# An antibody Fv against a response regulator receiver domain

The surface this antibody covers is one face of a helix, with nonpolar side chains and lysines, together with a neighbouring loop and the start of another helix. It belongs to a response regulator receiver domain-containing protein from Cytophagales.

Target: MKKKVLYVEDDAINALVMKKLLGTHYDVSHTPDGETCLALLATEPFDMILMDINLGHGQMNGVEILHAIKNNPTTAGITVIAVTSYALPEDEQRFLQEGFSDYLAKPVDRKLLLDTLHQYLG

Starting Fv: VH: EVQLVESGGSVVQPGRALRLSCAASGITIDDDDTYWVRQAPGKGLEWLGVIVDEDGNTYYADSVKGRFTISRDNSKNTLYLQMNSLRIEDTAVYYCAKDDIENGGSSLFGGVWGQGTTVTVSS VL: QSVLTQPRSVSGSPGQSVTISCTGTSSDFGNLNYVSWYQQHPGKAPKFMIYDDNKRPSGVPDRFSGSKSGNTASLIISGLQAEDEADYYCSSIASGSFRVFGGGTQLTVL

Backbone model:
């Protein structure tokens, strides 16, 4: 049975690209913002969340969504990996200190993406 | 034999509409992504949009978004391109294409292409 | 902007090898993912030559090969034959556009 991955991403084309990069390895779902992400997590289990940090003007950013996930005992245990253009070493440390399990710098390399997911999901 | 056959290309005036068809045989149109590509005279290939296999969602290049619509009729095993508000720069050979799972490919630009149908937009 | 850059033209003599390059620019997912190569003779539809960076479809001779290193993909054609004279396009998936093609390379066999 495939592991379930939720990709939180505001751009519909980028969501389609991620689904194609992950191929048939995982069961991939997509939500465009924090509200729909949290609503979906309330009704479906996921093994991992890939969280784009920047989700559009006026929306919860990925850190805010992470905090909402961690503050809910039913979702707090889900592995959440940041996907971000913030690539400096201090950014990585900051995301891990916020509670992300790991981080993927943009541009996201397909091999690194698959290797990272395999590390966490098997 | 696996085949995609486009039809419906013609000569039309700017502002008019056309519907192109792409009939599939030897494969099922909805078992992988299908898409339209065009080639203007003397120019390269331009991706126009895709209809995703199982859920039927469509995505478009900016150059045609809002004017072109991709649809399919699974009972006829046929893909369609509805082209509205045609412009002179839409003059091209139009190809339909489909990803080819049989070659083990996760290729997003697959191995099955039609022979093309020509649309000429002129006043 | 996601652009795949190819040389306008390349040439070679029968029996020689040529390399056609395809160079991408950065995007959210890189712009050389699932690289495909197509051959197009005048008046014909494109023919699928290479997929998934370096794999050949059934029926494509092994003198056609593909590779990718960093932000550059290559189509290598060895043992050039007169019928190889055609236009060649690379393609990839990329953020923003989903699918992109290179501008094409005209191969002349002299």
């Amino acid at each position: 049975m495939k592991k379930k991955v939720l990709y939180v991403e505001d751009d519909a084309i980028n969501a389609l690209v991620m689904k194609k990069l992950l191929g048939t390895h995982y069961d991939v779902s997509h939500t465009p913002d924090g509200e729909t992400c949290l609503a979906l997590l309330a009704t479906e289990p996921f093994d991992m969340i890939l969280m784009d940090i920047n989700l559009g003007h006026g929306q919860m950013n990925g850190v805010e969504i992470l905090h909402a996930i961690k503050n809910n005992p039913t979702t707090a245990g889900i592995t959440v990996i940041a996907v971000t253009s913030y690539a400096l070493p201090e950014d990585e440390q900051r995301f891990l200190q916020e509670g992300f399990s790991d981080y993927l710098a943009k541009p996201v390399d397909r091999k690194l993406l698959l290797d990272t997911l395999h590390q966490y999901l098997g | 034999e696996v085949q995609l056959v486009e039809s419906g290309g013609s000569v039309v005036q700017p502002g008019r509409a056309l519907r192109l068809s792409c009939a599939a045989s030897g494969i099922t149109i909805d078992d992988d992504d299908t898409y339209w590509v065009r080639q203007a005279p003397g120019k390269g290939l331009e991706w126009l949009g895709v209809i995703v296999d199982e859920d039927g969602n469509t995505y478009y290049a900016d150059s045609v978004k809002g004017r072109f619509t991709i649809s399919r009729d699974n009972s006829k095993n046929t893909l369609y391109l509805q082209m509205n508000s045609l412009r002179i720069e839409d003059t091209a050979v139009y190809y339909c294409a489909k990803d080819d799972i049989e070659n083990g490919g996760s290729s997003l630009f697959g191995g099955v292409w039609g022979q093309g149908t020509t649309v000429t937009v002129s006043s | 902007q996601s652009v795949l850059t190819q040389p306008r033209s390349v040439s070679g003599s029968p029996g020689q090898s040529v390399t056609i390059s395809c160079t991408g620019t950065s995007s959210d997912f890189g712009n050389l993912n699932y690289v495909s190569w197509y051959q197009q003779h005048p008046g014909k539809a494109p023919k699928f030559m290479i997929y998934d960076d370096n794999k050949r479809p059934s029926g494509v001779p092994d003198r056609f090969s593909g590779s990718k290193s960093g932000n550059t993909a290559s189509l290598i054609i060895s043992g050039l034959q007169a019928e190889d004279e055609a236009d060649y396009y690379c393609s990839s998936i990329a953020s923003g556009s989903f699918r992109v093609f290179g501008g094409g390379t005209q191969l002349t066999v002299l």

Nothing here has been assayed: every structure and every effect on binding comes from a model. Numbering is sequential along each chain.

At the start, heavy-chain V52 and Y59 and light-chain F29, I93 and F98 cover the target helix between A12 and L21, while heavy-chain D33 pairs with target K20. Light-chain D28 reaches target K106 and V108 in the loop. Each design is built on, and compared with, the best so far, called the working design.

## Design 1

Does light-chain G30M + Y34F give the target a stronger partner than the working design?

Prediction: No, a weaker one. Light-chain M30 adds packing on target L21 and V108. Light-chain F34 still lies against target L21 and R110, but without the hydroxyl it loses the hydrogen bonds to R110 and the K20 and L21 backbone. Those bonds may matter, though either substitution could be responsible.

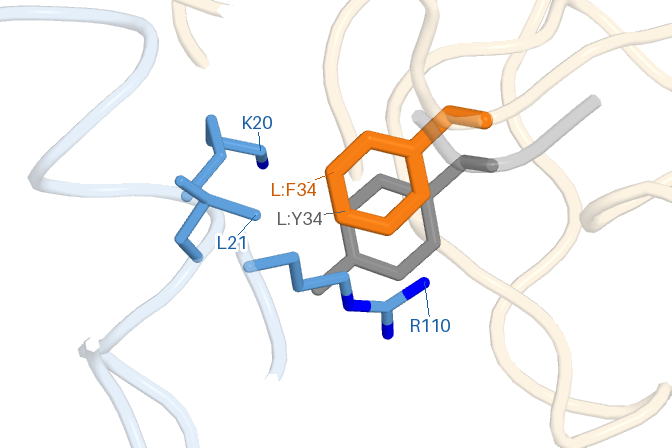
Light-chain Y34F beside target K20, L21 and R110, with the old side chain gray, the new one orange and the target's residues blue. These views use one predicted model apiece and draw its polar contacts as dashes; the discussion ignores those that don't recur across predictions.

## Design 2

Would light-chain I93L + S95A + F98I be a step backward?

Prediction: Yes, binding worsens greatly, and the model finds no reliable placement for the antibody. Light-chain I93 originally rests on target V17, and light-chain F98 on target L16, V17 and K20. Reshaping both may spoil the fit against the helix, but the three substitutions cannot be separated.

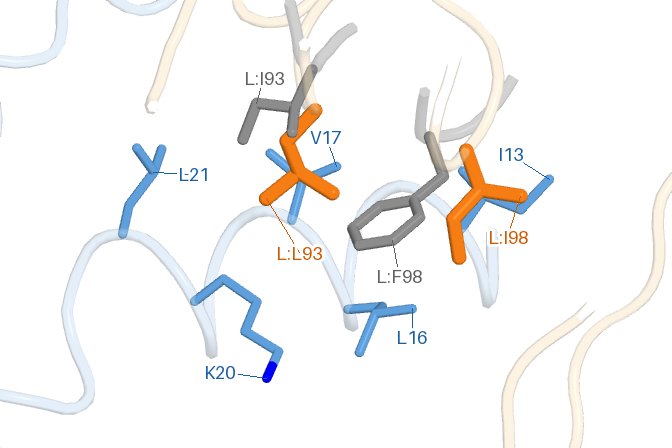
Light-chain F98I and I93L with target I13, L16, V17, K20 and L21.

## Design 3

Does light-chain S95H damage the interface?

Prediction: Yes, binding likely suffers badly, with no dependable pose. The serine only grazes target N14, so lost contacts explain little. Histidine's polar ring may be poorly accommodated beside the nonpolar target V17.

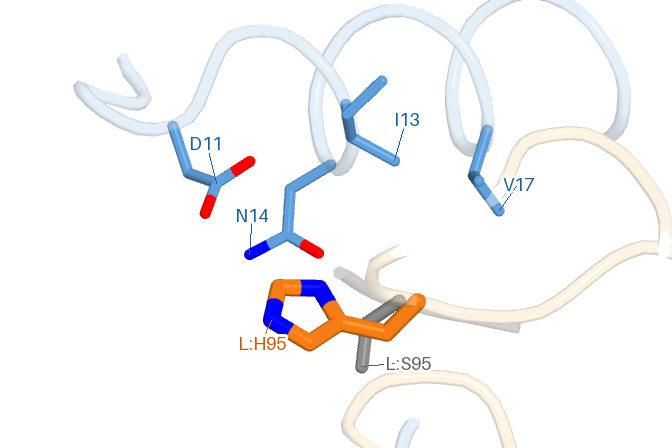
Light-chain S95H with target D11, I13, N14 and V17.

## Design 4

Is the antibody a stronger partner with light-chain F29Y?

Prediction: No, a weaker one. Light-chain F29 nestles among target Y7, N14, V17, M18 and L21, whereas the tyrosine lies against target P107 in a shifted pose. The largely nonpolar pocket probably has no good place for the added hydroxyl.

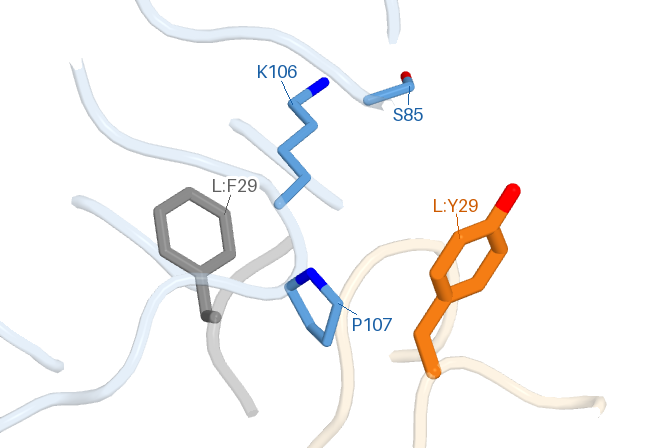
Light-chain F29Y near target S85, K106 and P107, with the old binder overlaid on the new pose.

## Design 5

Would light-chain S27A + D28T + S95L set the binder back?

Prediction: Yes, binding worsens. Light-chain position 27 brushes target P107 either way, but light-chain T28 gives up the aspartate's salt bridge to target K106 and its hydrogen bonds to N14 and V108. Light-chain L95 gains packing on target N14, V17 and V108, while light-chain F29 loses N14, V17 and M18. The leucine may be displacing that ring without fully replacing it.

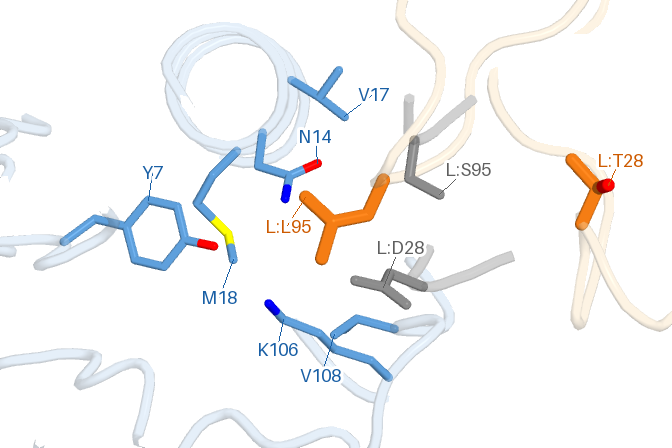
Light-chain D28T and S95L with target Y7, N14, V17, M18, K106 and V108, the old binder overlaid on the new pose.

## Design 6

Does light-chain S27G + N33Y harm the interface?

Prediction: Yes, binding likely suffers. Light-chain Y33 keeps the asparagine's contact with target L21 and adds packing and a backbone hydrogen bond at R110. Light-chain position 27 still only skims target P107. These contacts do not account for the decline.

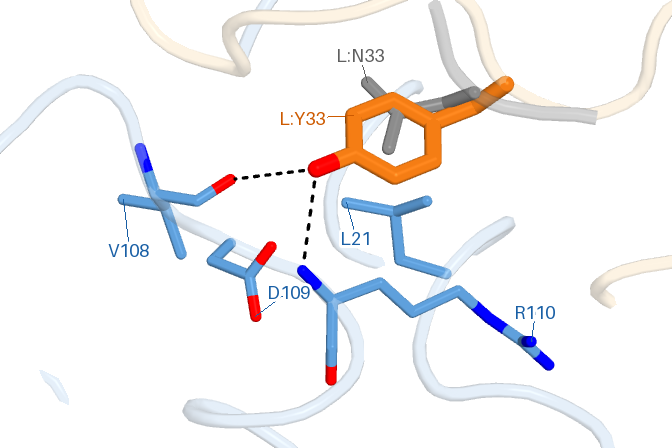
Light-chain N33Y with target L21, V108, D109 and R110.

## Design 7

Does heavy-chain Y59L make a stronger partner for the target?

Prediction: No, a far weaker one, with no trustworthy pose. The tyrosine spreads over target A12, I13 and L16. Leucine is hydrophobic too, but presumably lacks the reach and flat face needed to cover this end of the helix.

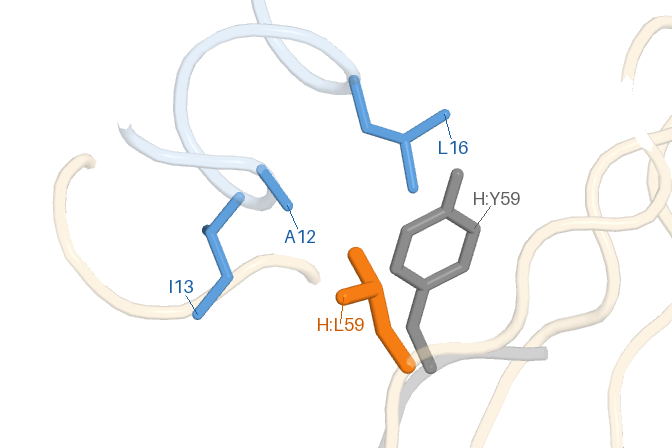
Heavy-chain Y59L with target A12, I13 and L16.

## Design 8

Would light-chain Y34G be a step backward?

Prediction: Yes, binding worsens. Glycine gives up the tyrosine's packing on target L21 and R110 along with all its hydrogen bonds. The pose shifts and light-chain L32 reaches target M18 and V108, apparently without making up the loss. This single substitution supports a real role for the tyrosine.

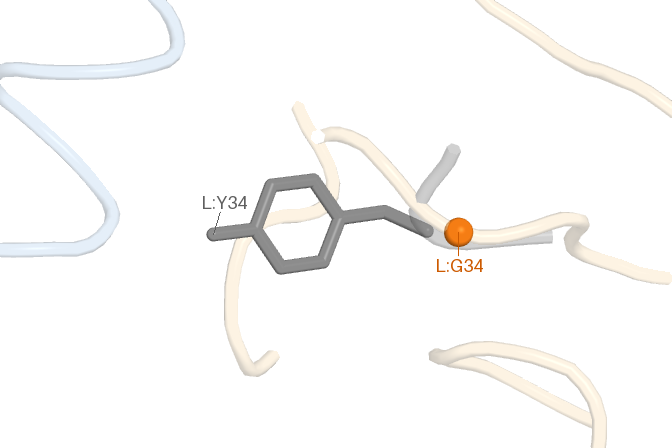
Light-chain Y34G, with the old binder overlaid on the new pose and no target residue near enough to draw.

## Design 9

Does light-chain F98G + R99Y damage the interface?

Prediction: No, it likely benefits binding, and this becomes the working design. Light-chain G98 surrenders the ring's packing on target L16, V17 and K20. Light-chain Y99 packs against and hydrogen-bonds to target K20, where the arginine made no stable contact. Heavy-chain W47 and V50 now meet target L16, and heavy-chain D55 pairs with target K19.

Removing the ring may let the heavy chain settle closer, and tyrosine may suit a lysine-bearing surface better than a positive arginine does. The credit belongs to the pair.

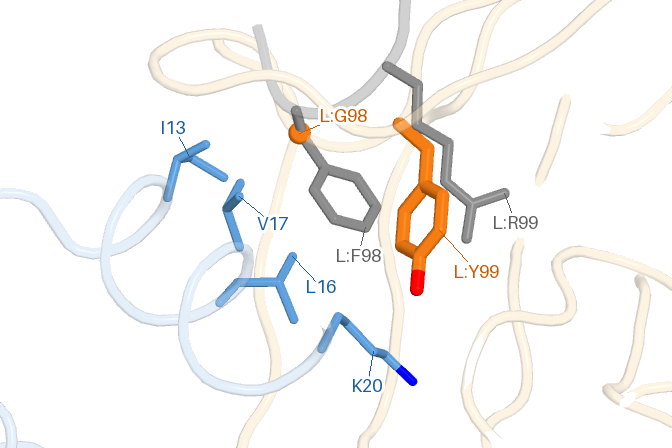
Light-chain F98G and R99Y with target I13, L16, V17 and K20.

## Design 10

Does heavy-chain S106P with light-chain L32E + Y99R give the target a stronger partner?

Prediction: No, a weaker one, in a different pose. Light-chain E32, replacing a leucine with no lasting contact, touches target V17 and forms a salt bridge with R110. However, light-chain R99 loses the tyrosine's hold on target K20, and heavy-chain P106 loses a faint contact with target T24. The reversal at position 99 is a plausible cause, though it is not isolated.

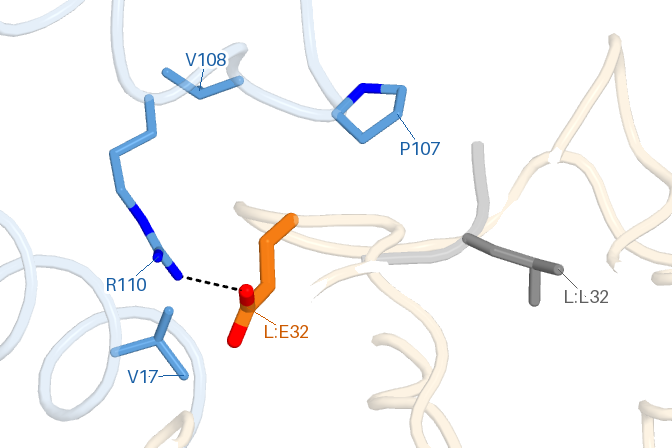
Light-chain L32E with target V17, P107, V108 and R110, the old binder overlaid on the new pose.

## Design 11

Would light-chain S95F be a step backward?

Prediction: No, a step forward, and it joins the working design. Where serine hardly reaches target N14 and V17, phenylalanine packs on N14, V17, M18, L21 and V108. The gain comes even though light-chain D28 loses its bonds to target K106 and V108.

A large nonpolar ring seems to suit this pocket. The earlier histidine is more polar and the leucine smaller, although both were tried before positions 98 and 99 changed.

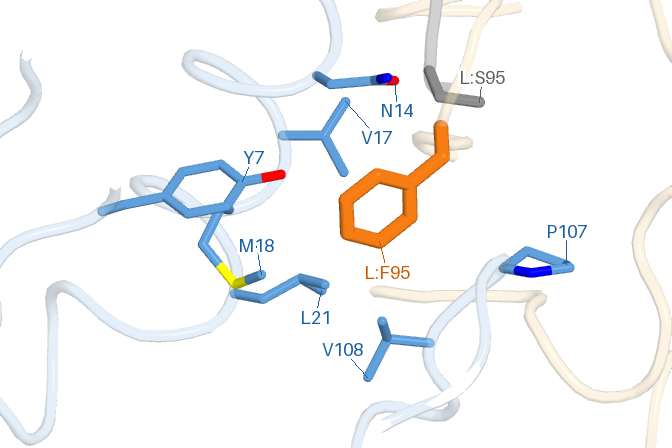
Light-chain S95F with target Y7, N14, V17, M18, L21, P107 and V108.

## Design 12

Does heavy-chain D33N + S106D with light-chain G98D hurt the interface?

Prediction: Yes, binding likely suffers severely. Neutral heavy-chain N33 loses the salt bridge to target K20, while heavy-chain D106 gains one to target R110. Light-chain D98 finds no steady partner. The pose shifts, and heavy-chain W47 and Y59 come off target L16. Both the lost charge pair and a new charge near the helix's nonpolar face could contribute.

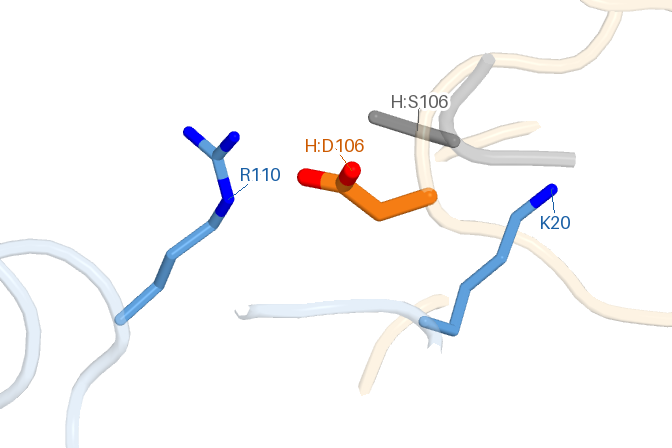
Heavy-chain S106D with target K20 and R110, the old binder overlaid on the new pose.

## Design 13

Is the antibody a stronger partner with light-chain N31M?

Prediction: No, a roughly equivalent one, so the substitution is not kept. Methionine, like asparagine, only brushes target D109, leaving its nonpolar surface little to cover.

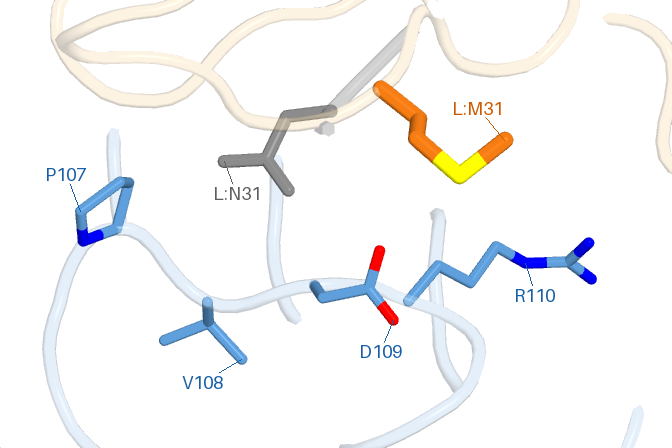
Light-chain N31M with target P107, V108, D109 and R110.

## Design 14

Would light-chain G30V + N31M + S97Y set the binder back?

Prediction: No, it is a step forward, and all three enter the working design. Light-chain M31 now packs on target P107 and D109, and light-chain F29 also meets P107. Light-chain position 30 still has no consistent contact, and position 97 still only grazes target I13. Since N31M alone changes little, the gain seems to need at least one companion. Valine might restrain the loop that presents the methionine.

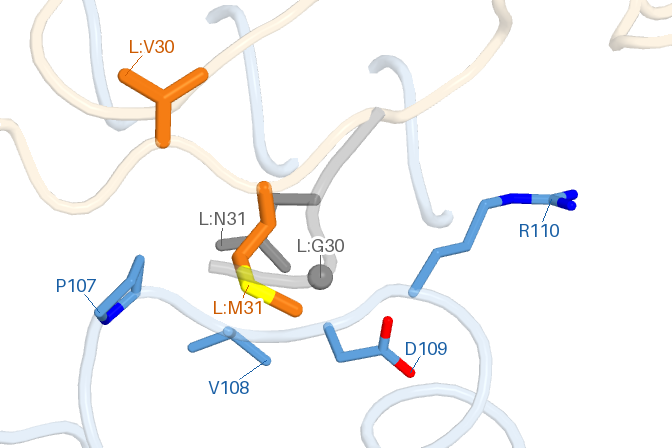
Light-chain N31M and G30V with target P107, V108, D109 and R110.

## Design 15

Does heavy-chain L108S with light-chain Y99D damage the interface?

Prediction: Yes, binding likely suffers. Heavy-chain S108 loses the leucine's packing on target K20. Light-chain Y99 by now rests on target L16, which the aspartate scarcely reaches, and no salt bridge to K20 appears. Heavy-chain Y35 gains a hydrogen bond to that lysine, but the lost nonpolar cover probably outweighs it.

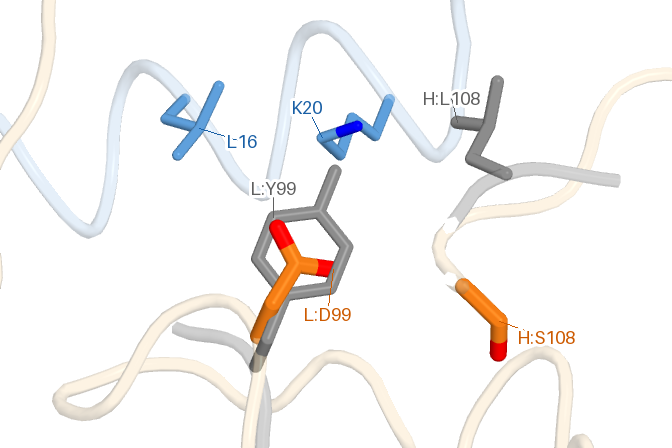
Light-chain Y99D and heavy-chain L108S with target L16 and K20.

## Design 16

Does heavy-chain V50I with light-chain N33D + F95I make a stronger partner?

Prediction: No, a much weaker one. Heavy-chain I50, though larger, makes less contact with target L16. Light-chain D33 packs on target L21 and R110 but loses the hydrogen bond that N33 now makes to the R110 backbone. Light-chain I95 stays in the pocket and touches target V108, yet no longer reaches M18. Any of the three could contribute.

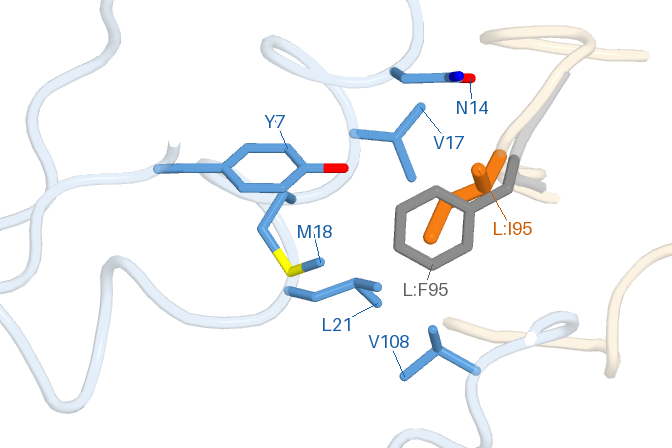
Light-chain F95I with target Y7, N14, V17, M18, L21 and V108.

## Design 17

Would light-chain N33R be a step backward?

Prediction: Yes, binding worsens sharply. The arginine trades packing on target L21 and the bond to the R110 backbone for a hydrogen bond to T24, and puts its positive charge against R110. Light-chain F29 and M31 both leave target P107. Repulsion and bulk are likely causes. Designs with tyrosine or aspartate here also decline, so charge may be only part of it.

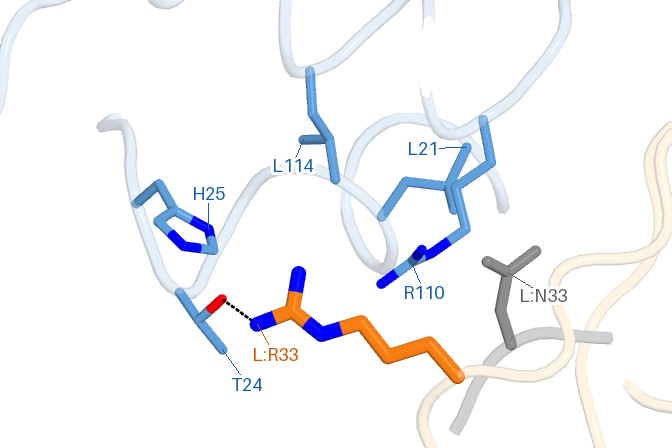
Light-chain N33R with target L21, T24, H25, R110 and L114, the old binder overlaid on the new pose.

## What this target wants from a binder

The best design is Design 14, carrying light-chain G30V + N31M + S95F + S97Y + F98G + R99Y. Its interface is modelled with confidence, and it is predicted to bind far better than the start.

Final Fv: VH: EVQLVESGGSVVQPGRALRLSCAASGITIDDDDTYWVRQAPGKGLEWLGVIVDEDGNTYYADSVKGRFTISRDNSKNTLYLQMNSLRIEDTAVYYCAKDDIENGGSSLFGGVWGQGTTVTVSS VL: QSVLTQPRSVSGSPGQSVTISCTGTSSDFVMLNYVSWYQQHPGKAPKFMIYDDNKRPSGVPDRFSGSKSGNTASLIISGLQAEDEADYYCSSIAFGYGYVFGGGTQLTVL

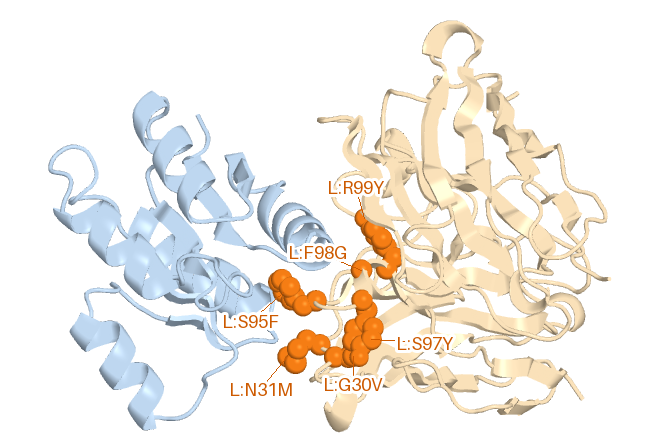
The whole final complex, with the target pale blue, the binder pale orange and side chains that differ from the start as orange spheres.

The predictions favor nonpolar cover along the target helix. Light-chain F95 fills the pocket at target N14, V17, M18 and L21, with light-chain I93 alongside. Heavy-chain Y59 supplies a broad ring over target A12 and L16, and heavy-chain W47 and V50 join light-chain Y99 around L16. Glycine at light-chain 98 is favored together with that tyrosine.

Around this core, the favored design sets heavy-chain D33 and D55 against target K20 and K19, with heavy-chain L108 packing on K20. Light-chain Y34 and the compact, neutral N33 cover target L21 and hydrogen-bond to R110. Light-chain F29 and M31 cover target P107, with the methionine's benefit seen only alongside light-chain V30 and Y97.

The predictions disfavor shrinking heavy-chain Y59 or light-chain Y34, putting arginine at light-chain 33 and, in the starting context, introducing polar rings at light-chain 29 or 95. Charges at light-chain 98 or 99 also look unfavorable, though they were tried only in combinations. An added salt bridge to target R110 is not enough to rescue a design that loses its hold elsewhere.